# Mutating a minibinder against a Pseudomonas YbaK domain protein

The target is a YbaK/aminoacyl-tRNA synthetase-associated domain-containing protein from Pseudomonas.

Target sequence: MNTHTRLIDLLNETSCRFRLNNHSAAGKSFEVAAARGTEVGQGAKALVCSAISSEGDRSLLLAVMPADQKLDYKRLALGLGMKKVKIAERSVAEDVTGCQIGAIPPFYFAPSLELVVDPELLIRYSEIAFNAGSLETSMVLSSEDYIRVAKPFLVKMIEQA

Starting binder sequence: MEDVKASSRQLRSLLNLYENGEISDEAFVEFSKGYAAGHPDVYEKHLKNEKIKELMERIKTSDFDNVDELYKIAKEVEKDLSKYVRKIFYGL

Here is the predicted structure of the unmutated complex.
């Protein structure tokens, strides 16, 4: 079962308020925002990261933030109590998520992946937008429903101005 | 249960954000309600602690005009959750 189908099943099973948009393939945050008629900062950017503990143990994170912001890896590491956080290799990210880069939704379906979310994403707008497991399909989802269903670990991770 | 550990971590992180002034009163209320709505089975299925269950239902269903009351409830829930996690997973 692919990630798009698993996501739709989850959202229907939990009675979430969402809508889908189909468009030409768009992976970059500004391209996707334009295609679906939303603001770039309303977009949820999802990056797969590798975290290394002080004991040397490795884990995978799904780090989610506003699409118009940059990830501060050191800040995220400090907030999680990890020694280091870095971007995961493309092949690892695609394998664990079942998605192309740019199509990764801010949800996980692999038990090895921990969801961490910057609260700024959920404060600015009552709805968030993201590619729904495909570069050609995006979604607009209630922020309230996202919090309820995704159950994010909230941590500051975006670069400060 | 691993769900209980995750639930405890998530509540502690939310409280840290609020205590550090990193989110507003309104955001804290919204995130607290979302937290409570997302963790219904943990308390019924695994903890069987009626005090924690009652406090979580108050967070989920209450329309808080007084954020200080919500904060006190959330802190009490986190305190009891962390005690429970230490007992079950660490033998303390």
């Amino acid at each position: 079962m692919n990630t798009h189908t698993r996501l739709i099943d989850l959202l229907n099973e939990t009675s979430c308020r969402f809508r889908l948009n189909n468009h030409s393939a768009a992976g970059k945050s500004f391209e996707v925002a334009a295609a679906r008629g939303t603001e770039v900062g309303q977009g949820a950017k999802a990056l797969v990261c590798s975290a290394i503990s002080s004991e040397g143990d490795r884990s995978l994170l799904l780090a989610v933030m506003p699409a118009d912001q940059k990830l501060d890896y050191k800040r995220l590491a400090l907030g999680l109590g990890m020694k280091k956080v870095k971007i995961a290799e493309r092949s690892v990210a695609e394998d664990v998520t079942g998605c192309q880069i740019g199509a990764i939704p801010p949800f996980y379906f692999a038990p090895s992946l921990e969801l961490v979310v910057d609260p700024e994403l959920l404060i600015r707008y009552s709805e968030i937008a993201f590619n729904a497991g495909s570069l050609e399909t995006s979604m607009v989802l209630s922020s309230e429903d996202y919090i309820r269903v995704a159950k994010p670990f909230l941590v500051k991770m975006i670069e400060q101005a | 249960m691993e769900d209980v550990k995750a639930s405890s971590r998530q509540l502690r992180s939310l409280l840290n954000l609020y205590e550090n002034g990193e989110i507003s009163d309104e955001a804290f209320v919204e995130f607290s309600k979302g937290y409570a709505a997302g963790h219904p089975d943990v308390y019924e299925k695994h903890l069987k602690n009626e005090k924690i269950k009652e406090l979580m239902e108050r967070i989920k269903t209450s329309d808080f005009d007084n954020v200080d009351e919500l904060y006190k409830i959330a802190k009490e829930v986190e305190k009891d959750l962390s005690k429970y996690v230490r007992k079950i997973f660490y033998g303390l």

All structures and binding outcomes here are computational predictions, not laboratory measurements.

## Variant 1: R9F, E22Y

In the starting binder, our first incumbent, R9 on helix 1 rests against target F153, and loop residue E22 forms a salt bridge with target R75.

With both made aromatic, predicted affinity decreases sharply. F9 still meets F153, but Y22 lies against target K156 and the salt bridge is gone. Losing that charge pair may contribute, though neither mutation is tested alone.

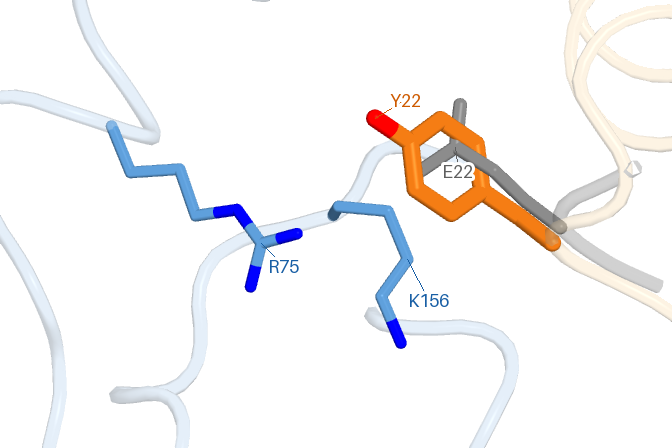
E22Y beside target R75 and K156, with the old side chain gray, the new one orange and target residues blue. In every panel, a dashed line is a polar contact in that particular model; a bond that most other predictions lack is treated as absent in the text.

## Variant 2: Q10E, E30L, F31W, H39S

Binder Q10, on helix 1, contacts target K151, P152 and F153 and hydrogen-bonds to the K151 backbone. On helix 2, E30 has no steady partner, while F31 sits among target P119, L122, I123, I147 and L154. Binder loop residue H39 touches K151.

The variant is predicted to bind far worse. L30 reaches target I147, but E10 and S39 only graze the target, and W31 loses I123. Tryptophan may fit this hydrophobic patch less well than phenylalanine.

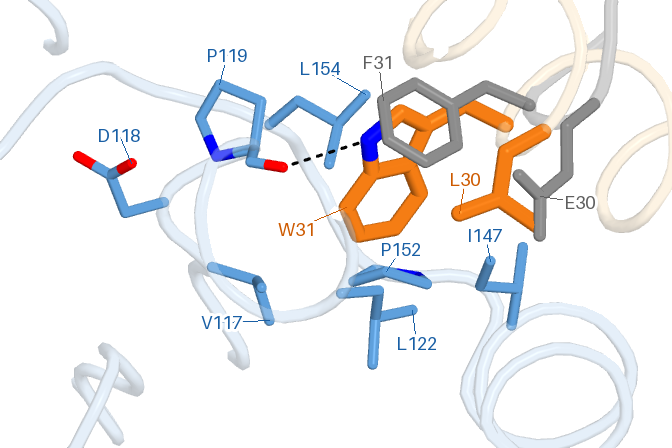
F31W and E30L among target residues including P119, L122, I147 and L154.

## Variant 3: R9N, Q10W, S13W, A37Q

Binder R9 and Q10 face the target's K151–F153 loop. Nearby, binder S13 touches target F153 and hydrogen-bonds to the L154 backbone, while A37 on helix 2 meets target R148.

This combination greatly underperforms in silico. The binder adopts a different pose, with W10 on target I147, W13 against P119, L154 and K156, and both N9 and W13 bonded to the L154 backbone. The tryptophans may be too bulky for the original arrangement.

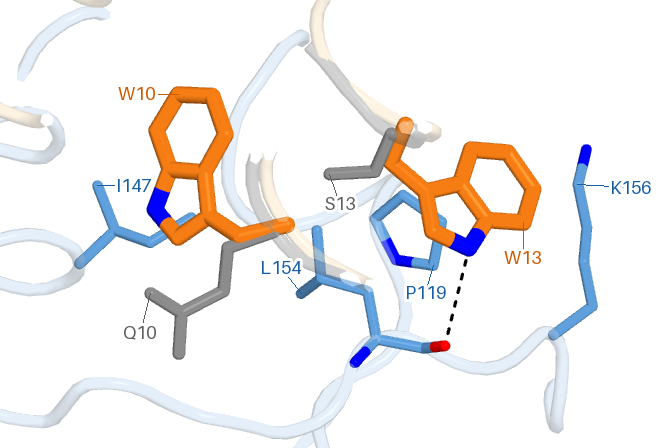
S13W and Q10W near target P119, I147, L154 and K156, with the old binder laid onto the new pose.

## Variant 4: S13E, E22F, A27S, G34N

Binder S13 bonds to the target's L154 backbone, and E22 pairs with target R75. On helix 2, A27 contacts target I123, and G34 brushes target I147 and R148.

Predicted binding is severely reduced. The binder cannot be placed reliably, so there are no new contacts to interpret. One suspect is E13, since a charged carboxylate cannot donate a hydrogen bond as serine can.

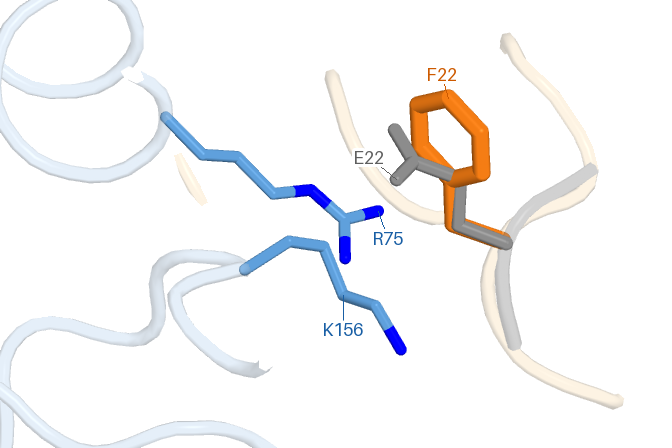
E22F near target R75 and K156, with the variant laid onto the incumbent's pose.

## Variant 5: Q10N, S13E, L14M, L17I

These mutations all lie on binder helix 1. Q10 and S13 hydrogen-bond to the target backbone, L14 grazes target L154, and L17 rests on target P119, L154 and K156.

The set is predicted to be strongly deleterious, and again no dependable complex emerges. S13E recurs from variant 4, which raises suspicion without proving anything. Shortening Q10 could also pull its amide out of bonding range.

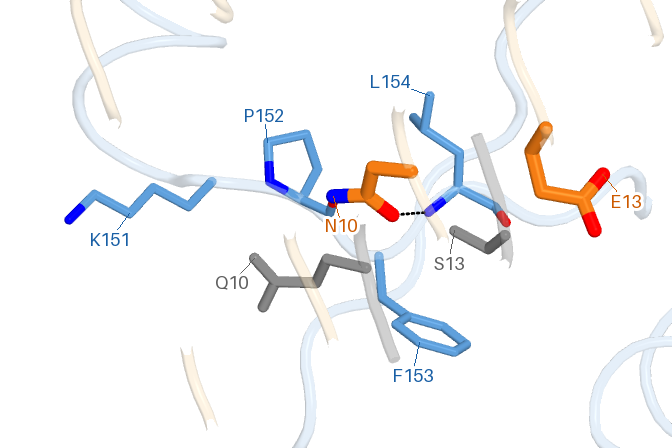
Q10N and S13E beside target K151, P152, F153 and L154.

## Variant 6: Q10E, G34L

Binder Q10 bonds to the backbone of target K151. G34, lacking a side chain, only skims target I147 and R148.

This variant outperforms the start in silico and becomes the incumbent, carrying both mutations forward. L34 lies against target E144 and I147, while E10 touches K151 and P152 without the hydrogen bond. Binder A6 gains target K151, S13 fits closer to L154, and E22 meets K156, whereas binder I23, A27 and A37 lose their contacts.

Leucine plausibly fills empty space and steadies helix 2, and glutamate may suit the nearby lysine. Their contributions cannot be separated.

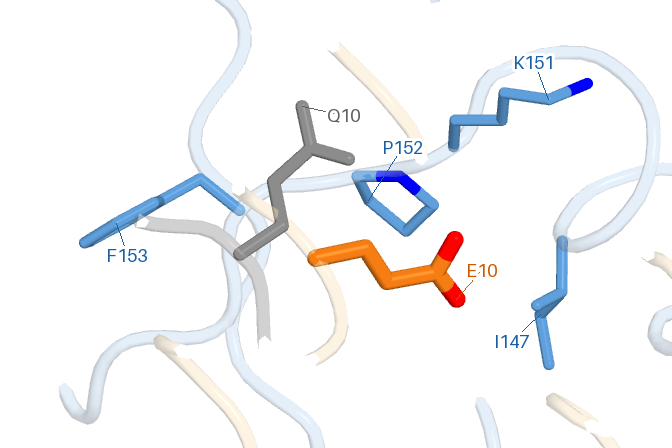
Q10E with target I147, K151, P152 and F153.

## Variant 7: R9L, E10N, L17I, E22L

In the new incumbent, R9 touches target F153, E10 meets K151 and P152, L17 covers P119 and L154, and E22 lies along K156.

Predicted affinity decreases steeply, and the binding mode is unresolved. Removing charges may matter, as may placing a β-branched isoleucine in helix 1, as variant 5 also does.

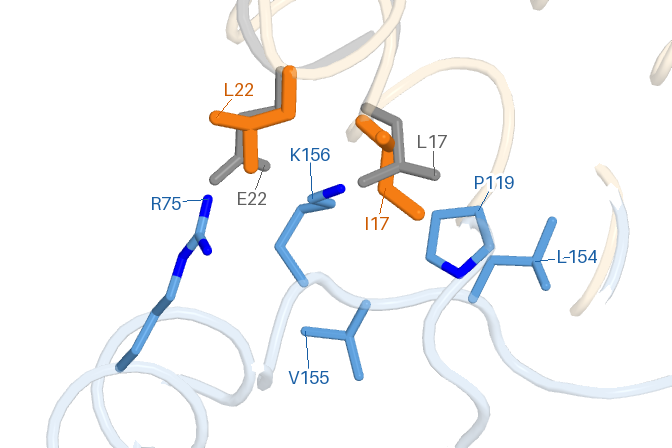
L17I and E22L near target R75, P119, L154 and K156, with the variant laid onto the incumbent's pose.

## Variant 8: R9K, E10F, K33R, Y35F

Binder R9 rests on target F153, and E10 on K151 and P152. K33 and Y35, on binder helix 2, make no lasting contact with the target.

Predicted binding is improved, and all four mutations pass into the new incumbent. K9 forms a salt bridge with target E114, and F10 spreads across I147, K151, P152 and L154. Binder A27 regains target I123, while F31 loses P119. Since R33 and F35 stay off the interface, the added hydrophobic burial and charge pair are the likeliest explanations, though neither is isolated.

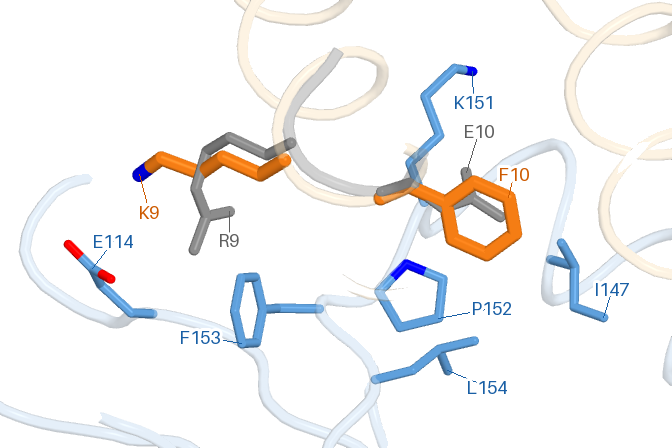
E10F and R9K with target E114, I147 and K151 through L154.

## Variant 9: E30F, K72E

Binder E30 now sits near target E144, bringing like charges together. K72, on binder helix 5, has no steady target partner.

The pair is predicted to be about neutral, so the incumbent stays. F30 reaches target I123, and binder I23 and F31 pick up target P119. The contacts do not explain why trading a possible repulsion for packing brings no clear gain.

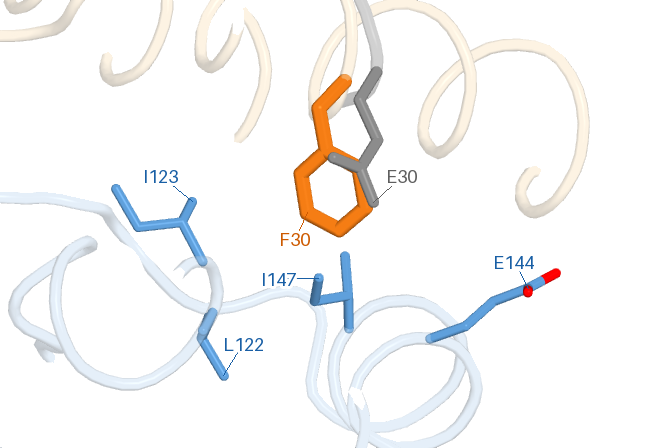
E30F beside target L122, I123, E144 and I147.

## Variant 10: S7T, K9R, S13R, G38D

On binder helix 1, S7 grazes target K151, K9 pairs with E114, and S13 fits against F153 and L154. G38, on helix 2, brushes target R148.

The variant underperforms in silico by a wide margin. R9 keeps the salt bridge, R13 keeps a backbone hydrogen bond, and D38 meets R148. However, binder F10 loses target P152 and L17 loses P119, suggesting that a long residue at position 13 disturbs its neighbours' packing.

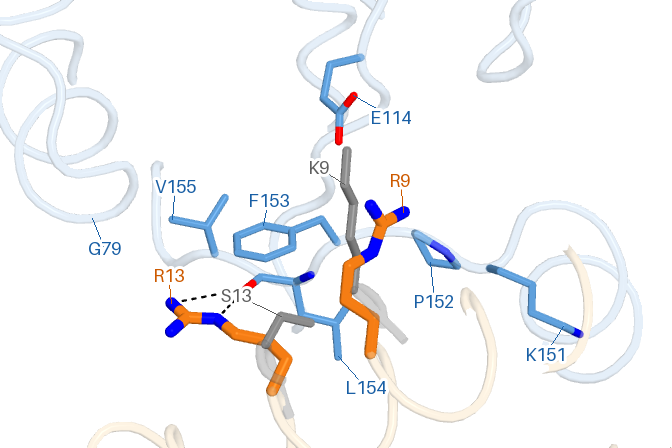
S13R and K9R near target residues including E114, F153 and L154.

## Variant 11: A6G, K9M, F10L, F31H

Binder A6, on helix 1, touches target K151, and K9 pairs with E114. Binder F10 and F31 both cover target I147 and L154.

Predicted binding is greatly reduced, with no trustworthy placement of the binder. The variant removes a charge, shrinks one hydrophobic anchor, makes the other more polar and puts glycine in a helix. Any of these could be responsible.

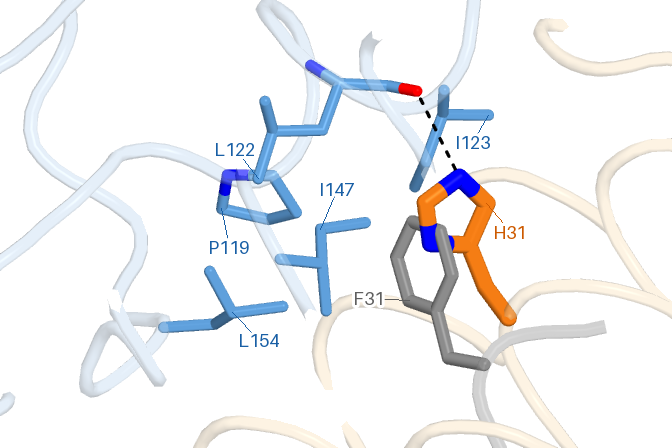
F31H with target P119, L122, I123, I147 and L154.

## Variant 12: F31E, L34M

Binder F31 nestles among target L122, I123, I147 and L154. One helical turn away, L34 meets target E144 and I147.

Together these mutations are predicted to be highly deleterious. M34 keeps leucine's partners, but E31 retains only I123. The probable cause is replacing a well-packed ring with a charge on a nonpolar surface.

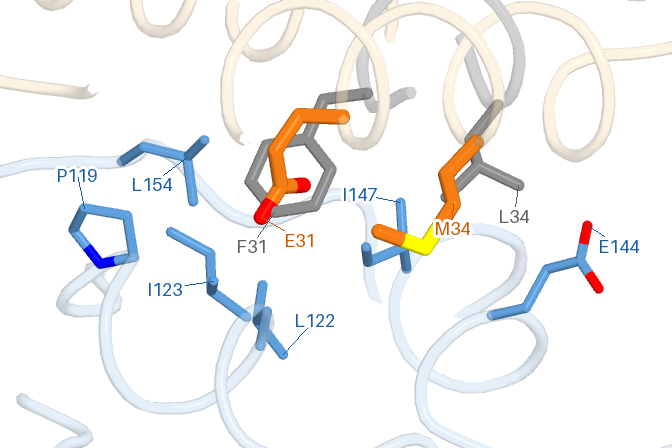
F31E and L34M among target residues including L122, I123, E144, I147 and L154.

## Variant 13: E30F, I73K

Binder E30, close to the negative target E144, is mutated alongside I73, a helix 5 residue outside the interface.

Predicted binding is essentially unchanged, and neither mutation is kept. F30 touches target I123 and I147, and binder I23 and F31 again gain P119. With variant 9, this suggests that the like-charge pair costs little, or that the ring brings an offsetting cost.

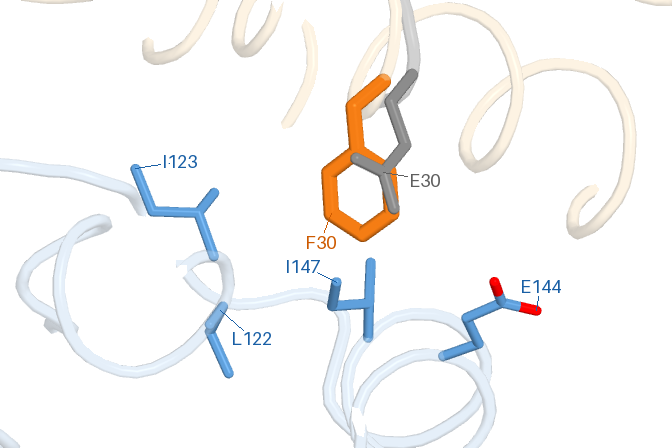
E30F near target L122, I123, E144 and I147.

## Variant 14: A6V, E22D

Each of these binder residues leans on a target lysine, A6 on K151 and E22 on K156.

The variant is predicted to bind worse. Both contacts survive, and binder I23 gains target P119, so the contacts offer no clear reason. Valine and aspartate look like conservative choices, yet together they carry a modelled cost.

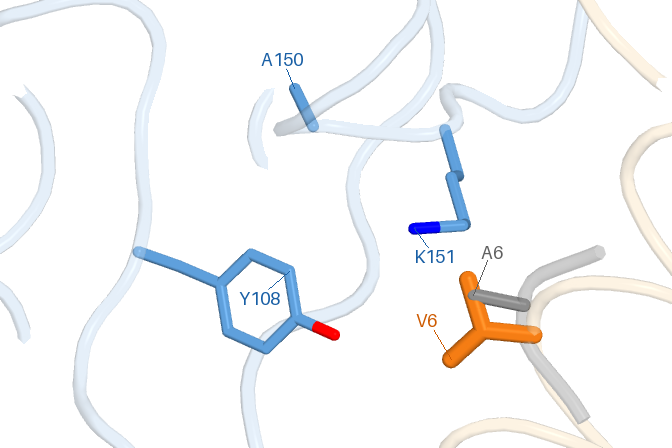
A6V beside target Y108, A150 and K151.

## Variant 15: S13N, L34F

Binder S13 lies against target F153 and L154, and binder L34 against E144 and I147.

With both enlarged, predicted affinity decreases markedly. N13 and F34 keep the same partners, including the backbone hydrogen bond, and binder I23 and F31 gain target P119. Yet F10 loses P152 and L17 loses P119, as in variant 10. Both variants enlarge position 13, hinting that bulk there shifts helix 1, although F34 may contribute.

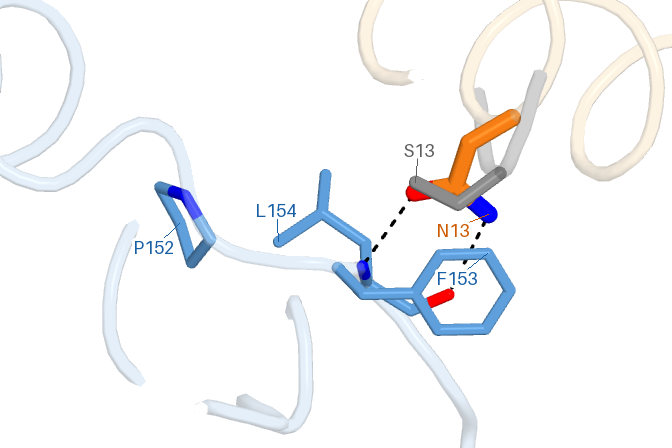
S13N with target P152, F153 and L154.

## Variant 16: A6Y, L17W

Binder A6 meets target K151, while binder L17 spans P119, L154 and K156.

This variant is predicted to bind much worse, and its position on the target is uncertain. Large rings at both ends of helix 1's binding face may keep it from lying against the target loop.

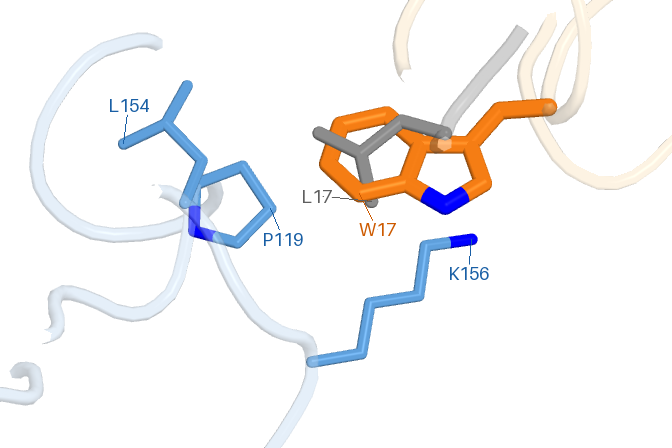
L17W near target P119, L154 and K156.

## The resulting design

Variant 8 is the best overall. It carries R9K, Q10F (by way of E10), K33R, G34L and Y35F, has a confidently modelled interface, and far outperforms the start in silico.

Final sequence: MEDVKASSKFLRSLLNLYENGEISDEAFVEFSRLFAAGHPDVYEKHLKNEKIKELMERIKTSDFDNVDELYKIAKEVEKDLSKYVRKIFYGL

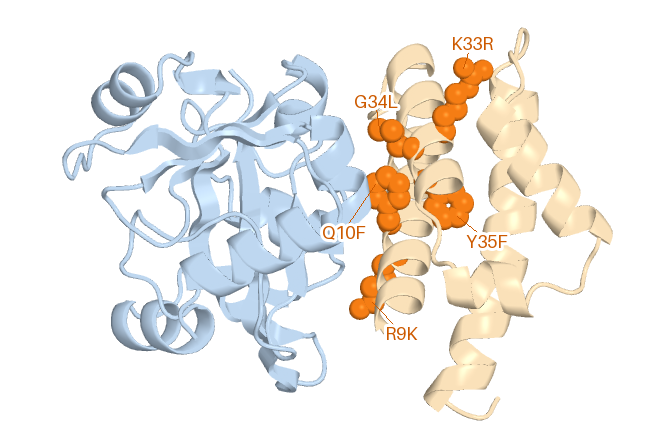
The final complex, with the target pale blue, the binder pale orange and side chains that differ from the start as orange spheres.

## What this target wants from a binder

The predictions favor hydrophobic coverage of the target surface formed by L122, I123, I147, P152 and L154. Phenylalanines at binder positions 10 and 31 supply most of it, flanked by leucines at 17 and 34 and alanines at 6 and 27. They also favor a small serine at 13, hydrogen-bonded to the target's L154 backbone, a positive residue at 9 facing target E114, and keeping glutamate at 22 beside target K156. Binder position 30 accepts glutamate or phenylalanine about equally.

The predictions disfavor larger residues at binder positions 6 and 13, polar residues or tryptophan at 31, and isoleucine or tryptophan at 17. Each of these appears only alongside other mutations, so the preferences remain inferences.